The target is an EthD domain-containing protein.

Target sequence: MTESQPKREALLALTNPVEGKDAEFKEWYWGTHIPEILALPGFVAARRYRAADSAPDGPHRYTTIYEVEGSATEALDRLFTAGLGMSDTLDLTTLVMIPLVAEG

Starting binder sequence: SEEEEIRESFRRQLKIQFRLYVAAIRQMAKKNPKLYEELAEKIKEIHKEEIRELGLEDLEDVLEDFGEELREILKEIKAAQ

Structure prediction before any mutation:
């Protein structure tokens, strides 16, 4: 089976704002954090998602899928060590990040 | 075995999660060391309860490594202030 584009790996970020800080979280995450991540080697693009109104009970309100050139695991390591600023509007207790490889 | 593979998969995921916590707390604690020391303890307790409920107590070494690393981070932040 032939794909129409080269396969990319991905990094899935599942996030929640701290209660009452939704607007501040989005302003920081969208306006500052995602751009800083996209400046790191290997991060190509970010697609942002919000939990659908039809499924409001999921554990995470906001999801970002980062497109990664090369190894998603190595990109995650670079993110861990980059020293990027963080915001106290991000709920660390529910934060999940998952590196993903192409399966097809 | 299946059981060993599931356990090791969970261990790998737990390590990823705690590396994320360490990276985030290192930056956030610069502004408010007390708050993030308290948050780190809360994170440890949440995952300790999770590990115990799942019968995976041998994974507590990940929590111990997290505690040691956080102690070092907080020492570094205090020394820089």
């Amino acid at each position: 089976m032939t794909e129409s584009q080269p396969k990319r790996e991905a990094l899935l970020a599942l996030t929640n704002p701290v209660e009452g800080k939704d607007a501040e979280f989005k302003e920081w995450y969208w306006g500052t954090h995602i751009p800083e991540i996209l400046a790191l080697p290997g991060f190509v693009a970010a697609r942002r998602y919000r939990a659908a109104d039809s499924a409001p009970d999921g554990p995470h309100r906001y999801t970002t899928i980062y497109e990664v050139e090369g190894s998603a695991t190595e990109a995650l390591d670079r993110l861990f060590t980059a020293g990027l600023g963080m915001s106290d509007t991000l709920d660390l207790t529910t934060l999940v990040m998952i590196p993903l490889v192409a399966e097809g | 075995s299946e059981e060993e593979e599931i356990r090791e998969s969970f261990r790998r995921q737990l390590k990823i999660q705690f590396r994320l916590y360490v990276a985030a707390i290192r930056q956030m604690a610069k502004k408010n060391p007390k708050l993030y020391e308290e948050l780190a303890e809360k994170i440890k307790e949440i995952h300790k309860e999770e590990i115990r409920e799942l019968g995976l107590e041998d994974l507590e070494d990940v929590l111990e490594d997290f505690g040691e690393e956080l102690r070092e981070i907080l020492k570094e932040i205090k020394a820089a202030q």

Every structure and outcome here comes from a computer prediction, with no binding experiment behind it.

## Trial 1: Leu20Glu, Tyr21Leu and Ala23Glu

In the binder's first helix, Leu20 rests against the target's Phe80, Leu95 and Met97, Ala23 meets Phe80, and Tyr21 grazes Leu92, Thr93 and Leu95. After Leu20Glu, Tyr21Leu and Ala23Glu, does the binder bind more or less avidly?

Result: Less avidly, the prediction suggests, and no reliable bound arrangement emerges. Pressing charged glutamates against a greasy patch is probably costly, though the three mutations can't be judged separately.

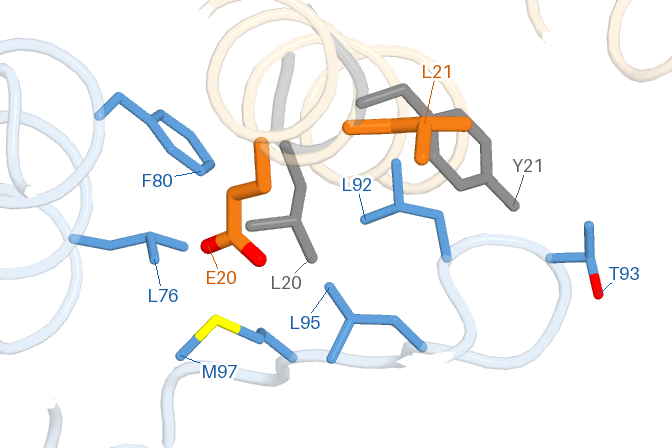
Leu20Glu and Tyr21Leu overlaid on the earlier pose near target Phe80, Leu95 and Met97, with old side chains gray, new ones orange and target residues blue. Only one of the repeated predictions is pictured each time, with dashes for its possible hydrogen bonds; the text goes by what most predictions agree on, which may be fewer bonds.

## Trial 2: Tyr36Arg

Tyr36, in the binder's second helix, only brushes the target's Asp88. Does Tyr36Arg loosen the binder's hold?

Result: Yes, the predicted hold is reduced, and the binder's placement becomes uncertain. Arginine might have paired with the aspartate, but perhaps the tyrosine ring matters more than its faint contact suggests.

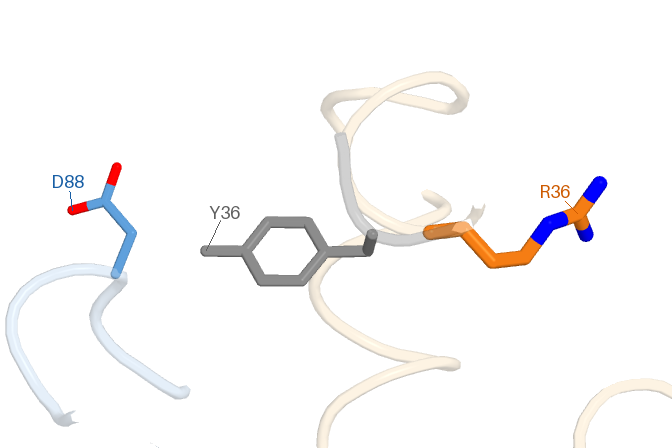
Tyr36Arg beside target Asp88.

## Trial 3: Leu39Ile

Also in the second helix, binder Leu39 lies against Leu92 and Thr93 in a target loop. Is Leu39Ile favourable or unfavourable for binding?

Result: Strongly favourable in the prediction, so this becomes the baseline. Ile39 keeps only the Leu92 contact, but the binder's Tyr21 and Ile25 now settle against Leu92 too, and its Gln17 reaches target Val96. Moving the side chain's branch closer to the backbone may let both helices fit better around the loop.

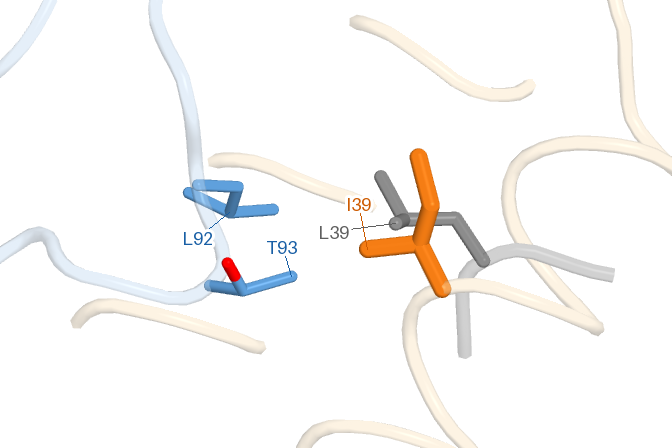
Leu39Ile with target Leu92 and Thr93.

## Trial 4: Ile46Pro

Farther along that helix, binder Ile46 skims the target's Thr93. Weaker or stronger: the binder with Ile46Pro?

Result: Predicted to be much weaker, with no dependable pose. Proline cannot donate a backbone hydrogen bond, so it probably disrupts the helix.

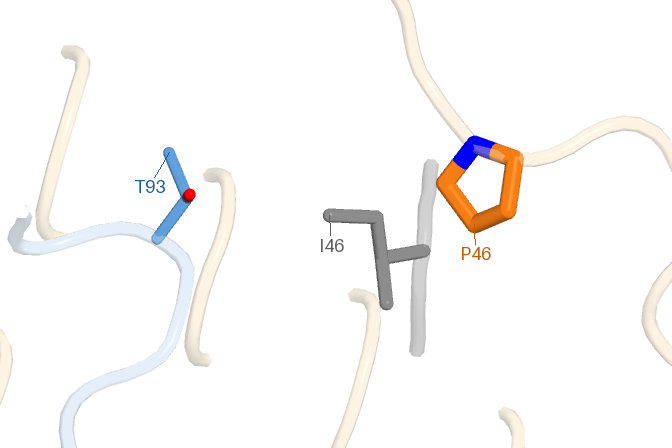
Ile46Pro overlaid on the earlier pose, near target Thr93.

## Trial 5: Ile16Val, Arg19Tyr and Ile46Gln

Binder Ile16 touches the target's Pro99, and Ile46 skims Thr93. Arg19 forms a salt bridge with target Asp77 while lying against Phe80. Would Ile16Val, Arg19Tyr and Ile46Gln together be a step backward?

Result: Yes, predicted binding worsens sharply, and the complex can't be modelled with confidence. Losing the salt bridge is a plausible cause, but this trial can't separate it from the other changes.

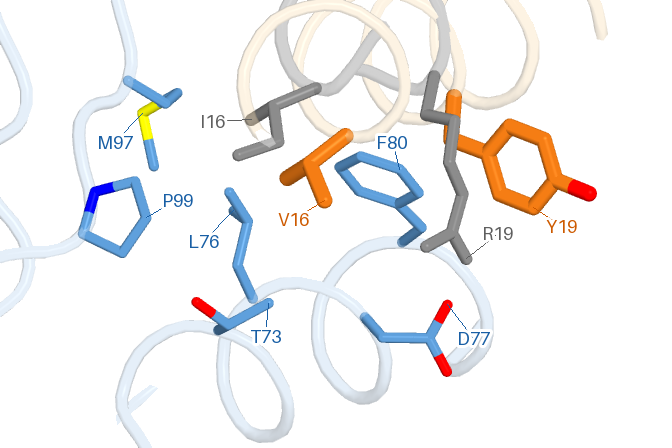
Ile16Val and Arg19Tyr near target Asp77, Phe80 and Pro99.

## Trial 6: Leu20Trp

In the baseline, binder Leu20 sits against the target's Phe80 and Leu95. After Leu20Trp, is binding more or less avid?

Result: Far less avid, according to the prediction. Trp20 keeps those partners and also reaches Leu79, Met86 and Met97. Extra contact need not mean a better fit, and the bulky ring may keep the helix from seating properly.

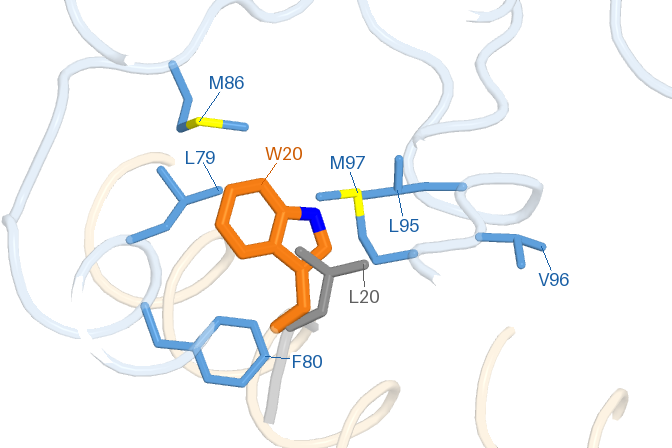
Leu20Trp among target Leu79, Phe80, Met86, Leu95 and Met97.

## Trial 7: Ile16Tyr, Gln17Asn and Leu20Val

Binder Ile16 meets target Pro99, and Leu20 meets Phe80 and Leu95. Between them, Gln17 touches Val96 and hydrogen bonds to the backbone of Met97. Do Ile16Tyr, Gln17Asn and Leu20Val reduce the binder's grip?

Result: Yes, the modelled grip is greatly reduced. Tyr16 adds Thr73 and Leu76, but Val20 contacts only Met97, and the shorter Asn17 loses the hydrogen bond. Binder Gln13 also loses its bond to the Met97 backbone, touching Ile98 instead. Weaker attachment to this target strand could explain the drop, though no single mutation can be blamed.

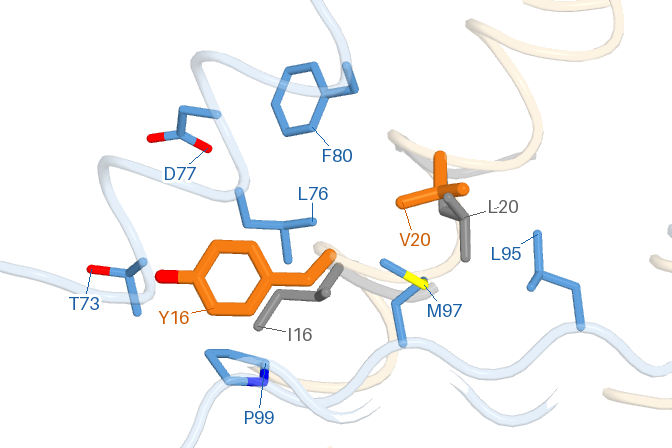
Ile16Tyr and Leu20Val near target Thr73, Leu76, Phe80, Met97 and Pro99.

## Trial 8: Tyr21Trp

Binder Tyr21 leans on the target's Leu92 and hydrogen bonds to the backbone of Leu95. Does Tyr21Trp help or hurt binding?

Result: It hurts badly in the prediction. Trp21 still touches Leu92, as binder Tyr36 now does, but its hydrogen bond moves to the Leu92 backbone. The link to Leu95 may be the more useful one, or the larger ring may fit poorly.

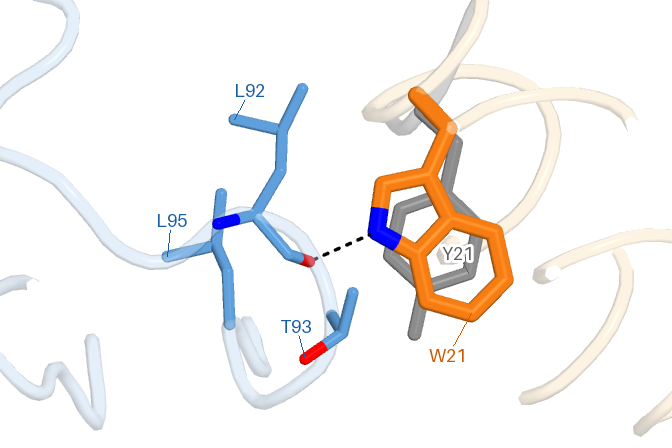
Tyr21Trp with target Leu92, Thr93 and Leu95.

## Trial 9: Ile25Val

One helical turn on, binder Ile25 also contacts the target's Leu92. Is the binder weaker or stronger with Ile25Val?

Result: Neither, as predicted binding stays about level. The shorter valine only grazes Leu92, suggesting that this contact contributes little. The baseline keeps Ile25.

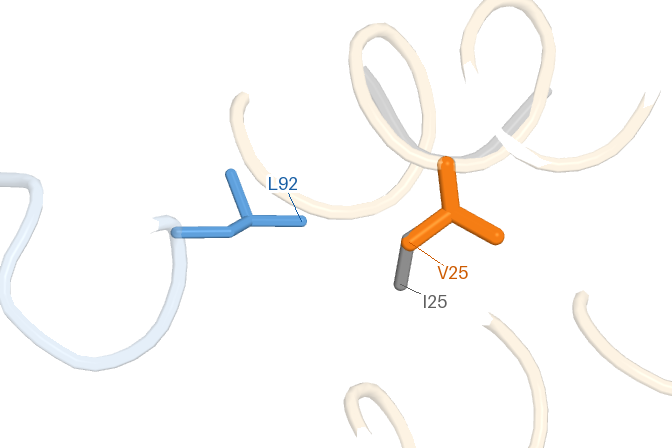
Ile25Val beside target Leu92.

## Trial 10: Arg19Tyr

Binder Arg19 pairs with Asp77 and lies against Phe80, both on a target helix. Would Arg19Tyr alone be a setback?

Result: Yes, a large predicted one, leaving no trustworthy pose. Tyrosine could in principle stack with Phe80, but it has no positive charge to offer Asp77. This mutation may be enough to account for trial 5.

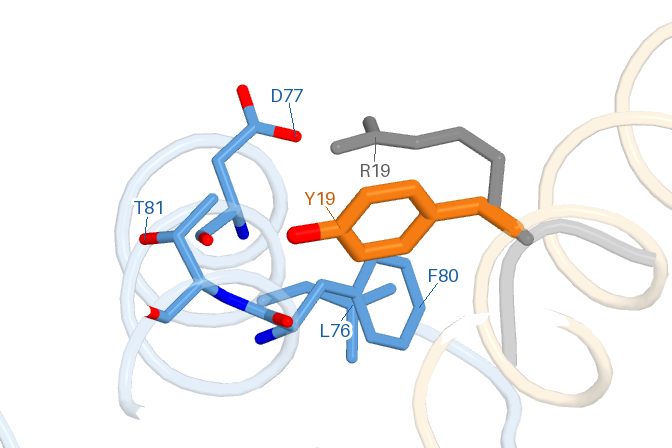
Arg19Tyr overlaid on the earlier pose, near target Asp77 and Phe80.

## Trial 11: Tyr36Glu

Binder Tyr36 still makes just glancing contact with the target's Asp88. Does Tyr36Glu make binding more or less avid?

Result: Much less avid, it appears from the prediction, which finds no convincing placement. Repulsion from Asp88 could contribute, but positively charged arginine also fared poorly here, so loss of the tyrosine is the likelier common cause.

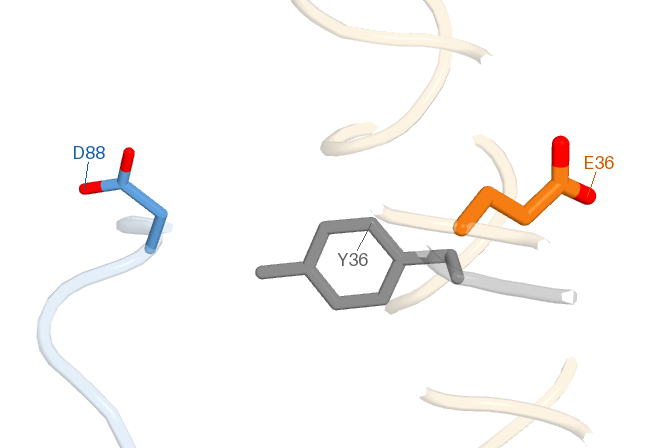
Tyr36Glu near target Asp88.

## Trial 12: Tyr36Leu

Tyr36Leu puts an uncharged, greasy side chain at the same binder position, on the fringe of target Asp88. Does it weaken the hold?

Result: Yes, the computed hold is far weaker. Leu36 makes no consistent target contact. Binder Met28 gains Leu92, but Gln13 and Gln17 lose their hydrogen bonds to the target's Met97 backbone, and Gln17 leaves Val96. Such distant effects suggest that Tyr36 helps position the binder as a whole.

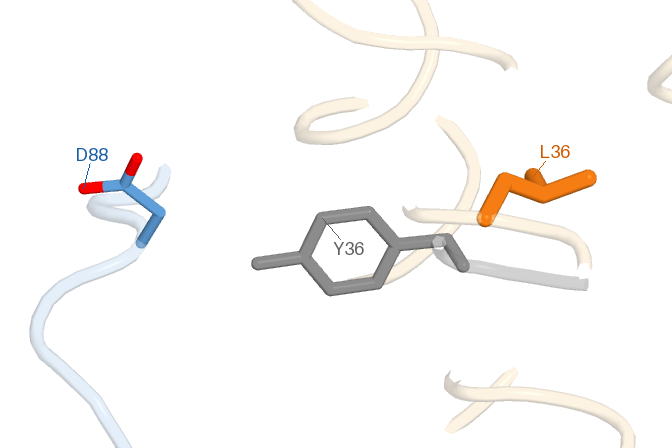
Tyr36Leu near target Asp88.

## Trial 13: Tyr21Lys

Binder Tyr21 touches the target's Leu92 and bonds to the Leu95 backbone. Is Tyr21Lys favourable or unfavourable?

Result: Favourable in the prediction, and it joins Leu39Ile in the baseline. Lys21 keeps the hydrogen bond and also lies along Leu95. Binder Tyr36 gains contact with Leu92 as Ile25 and Ile39 lose it, and Gln13 drops its bond to Met97. A slim, flexible donor seems to reach Leu95 more comfortably than tyrosine or tryptophan.

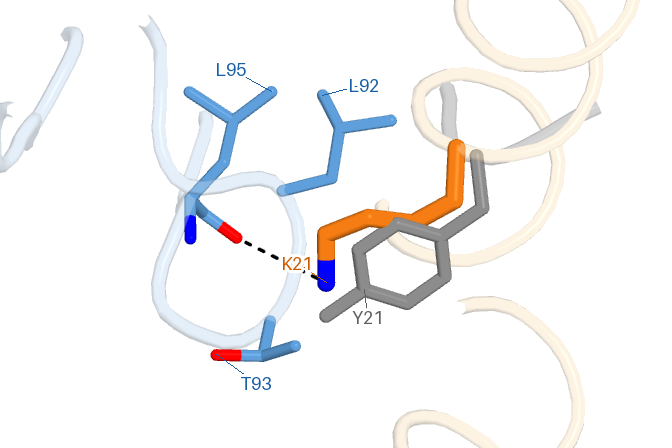
Tyr21Lys with target Leu92, Thr93 and Leu95.

## Trial 14: Leu20Ala, Asn32Asp and Leu70Val

Binder Leu20 now touches the target's Phe80, Leu95 and Met97. Asn32, in a binder loop, and Leu70, in the third helix, have no lasting target contact. Weaker or stronger with Leu20Ala, Asn32Asp and Leu70Val?

Result: Stronger, as modelled, and all three enter the baseline. Ala20 touches only Phe80, while binder Gln27 shifts from target Met86 to Leu84. A small residue at position 20 may let the helix sit more snugly, but the other two mutations could also contribute, despite still making no regular target contact.

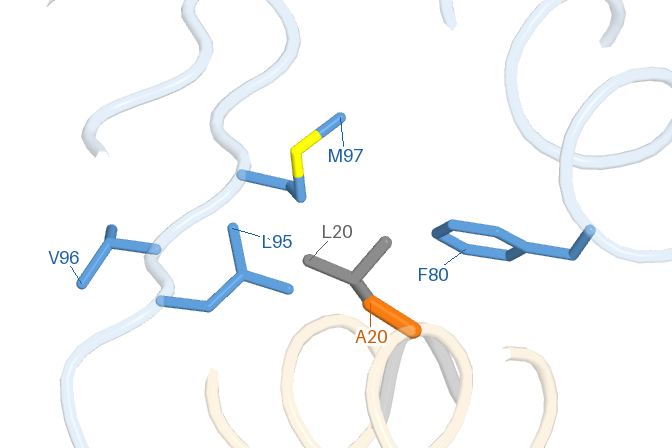
Leu20Ala near target Phe80, Leu95 and Met97.

## Trial 15: Gln27Glu

Near the end of the first helix, binder Gln27 rests on the target's Gly83 and Leu84. Would Gln27Glu be a step backward?

Result: No, predicted binding more or less stands still, and the baseline is unchanged. Glu27 keeps Gly83 and trades Leu84 for Met86. Its similar shape probably serves about as well, with the charge tolerated.

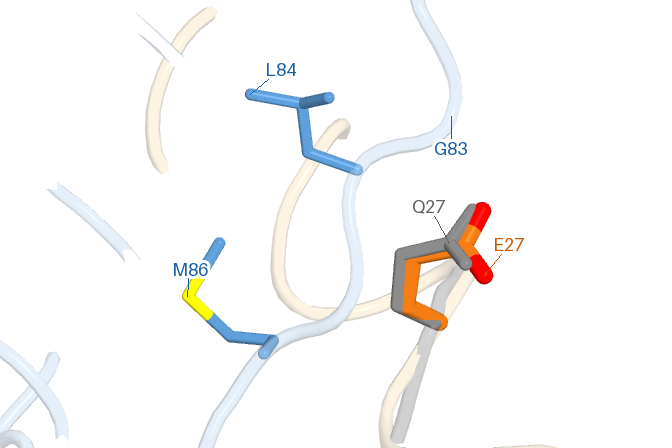
Gln27Glu with target Gly83, Leu84 and Met86.

## Trial 16: Arg12Glu, Ala24Ile and Leu35Lys

Binder Ala24 nestles against the target's Met86 and Leu92, while Arg12 and Leu35 have no consistent target partners. After Arg12Glu, Ala24Ile and Leu35Lys, does the binder bind more or less avidly?

Result: Apparently neither; predicted binding is about the same, so none is kept. Ile24 retains both partners, Lys35 forms a salt bridge with target Asp88, and Glu12 stays clear. Binder Lys21 and Ile25 pick up Leu92, while Gln27 loses Leu84. The contacts don't explain why these additions bring no net gain.

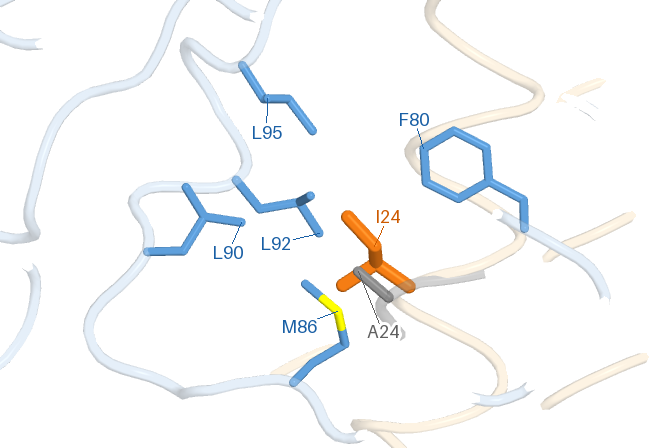
Ala24Ile near target Met86 and Leu92.

## Trial 17: Ala20Ile

Binder Ala20 contacts only the target's Phe80. Does Ala20Ile loosen the hold?

Result: Yes, the expected hold is weaker. Ile20 reaches Leu95 and Met97 as well, and binder Gln27 moves back from Leu84 to Met86, restoring the pattern seen with leucine. Together with the tryptophan result, this suggests that position 20 prefers little bulk.

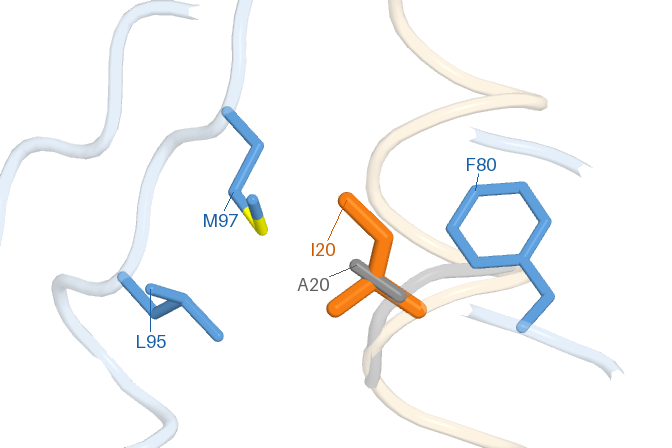
Ala20Ile with target Phe80, Leu95 and Met97.

## Trial 18: Ala23Pro, Ile25Thr and Gln27His

Binder Ala23 sits against target Phe80, Ile25 just brushes Leu92, and Gln27 meets Gly83 and Leu84. Are Ala23Pro, Ile25Thr and Gln27His good or bad for binding?

Result: Very unfavourable in the prediction, with no reliable complex. A proline within the main binding helix is the natural suspect, although it isn't tested alone.

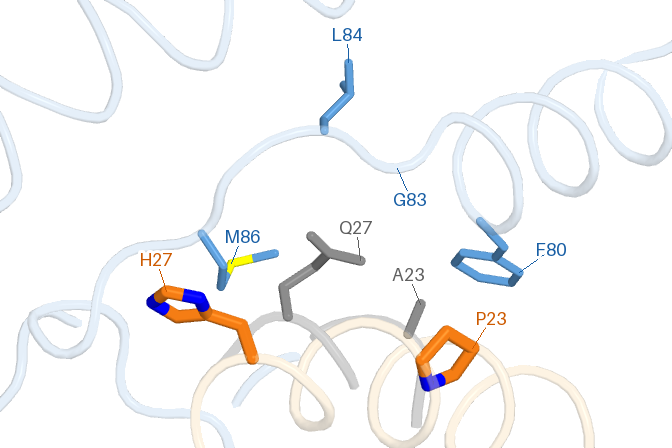
Gln27His and Ala23Pro near target Phe80, Gly83, Leu84 and Met86.

## What this target wants

The best design is the baseline from trial 14, carrying Leu20Ala, Tyr21Lys, Asn32Asp, Leu39Ile and Leu70Val. It is predicted to bind far better than the starting design, with a confidently modelled interface.

Final binder sequence: SEEEEIRESFRRQLKIQFRAKVAAIRQMAKKDPKLYEEIAEKIKEIHKEEIRELGLEDLEDVLEDFGEEVREILKEIKAAQ

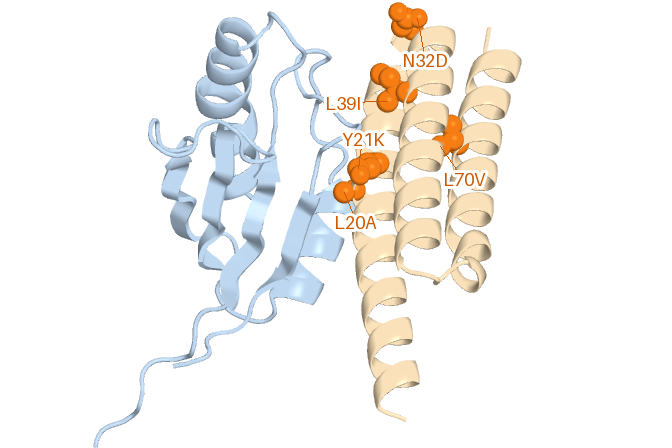
The final complex, with the target pale blue, the binder pale orange and side chains that differ from the start shown as orange spheres.

The predictions favor a first helix that combines small nonpolar side chains with well-placed polar ones. Binder Ala20 and Ala23 face the target's Phe80, with Arg19 alongside to pair with Asp77. Gln17 and a slender Lys21 hydrogen bond to the backbones of target Met97 and Leu95. Binder Ile16 covers Pro99, while Ala24, Gln27 and Met28 line the target loop around Met86.

In the second helix, they favor tyrosine at position 36 and isoleucine at 39, which join Ile43 around the target's Leu92. Binder Lys42 and Ile43 also meet Thr93.

There appears to be room for valine at binder position 25, glutamate at 27 and possibly isoleucine at 24. The predictions argue against bulk at 20, tryptophan at 21, giving up Arg19 or Tyr36, and proline within the contacting helices. Close fit seems to matter more to this target than extra contacts.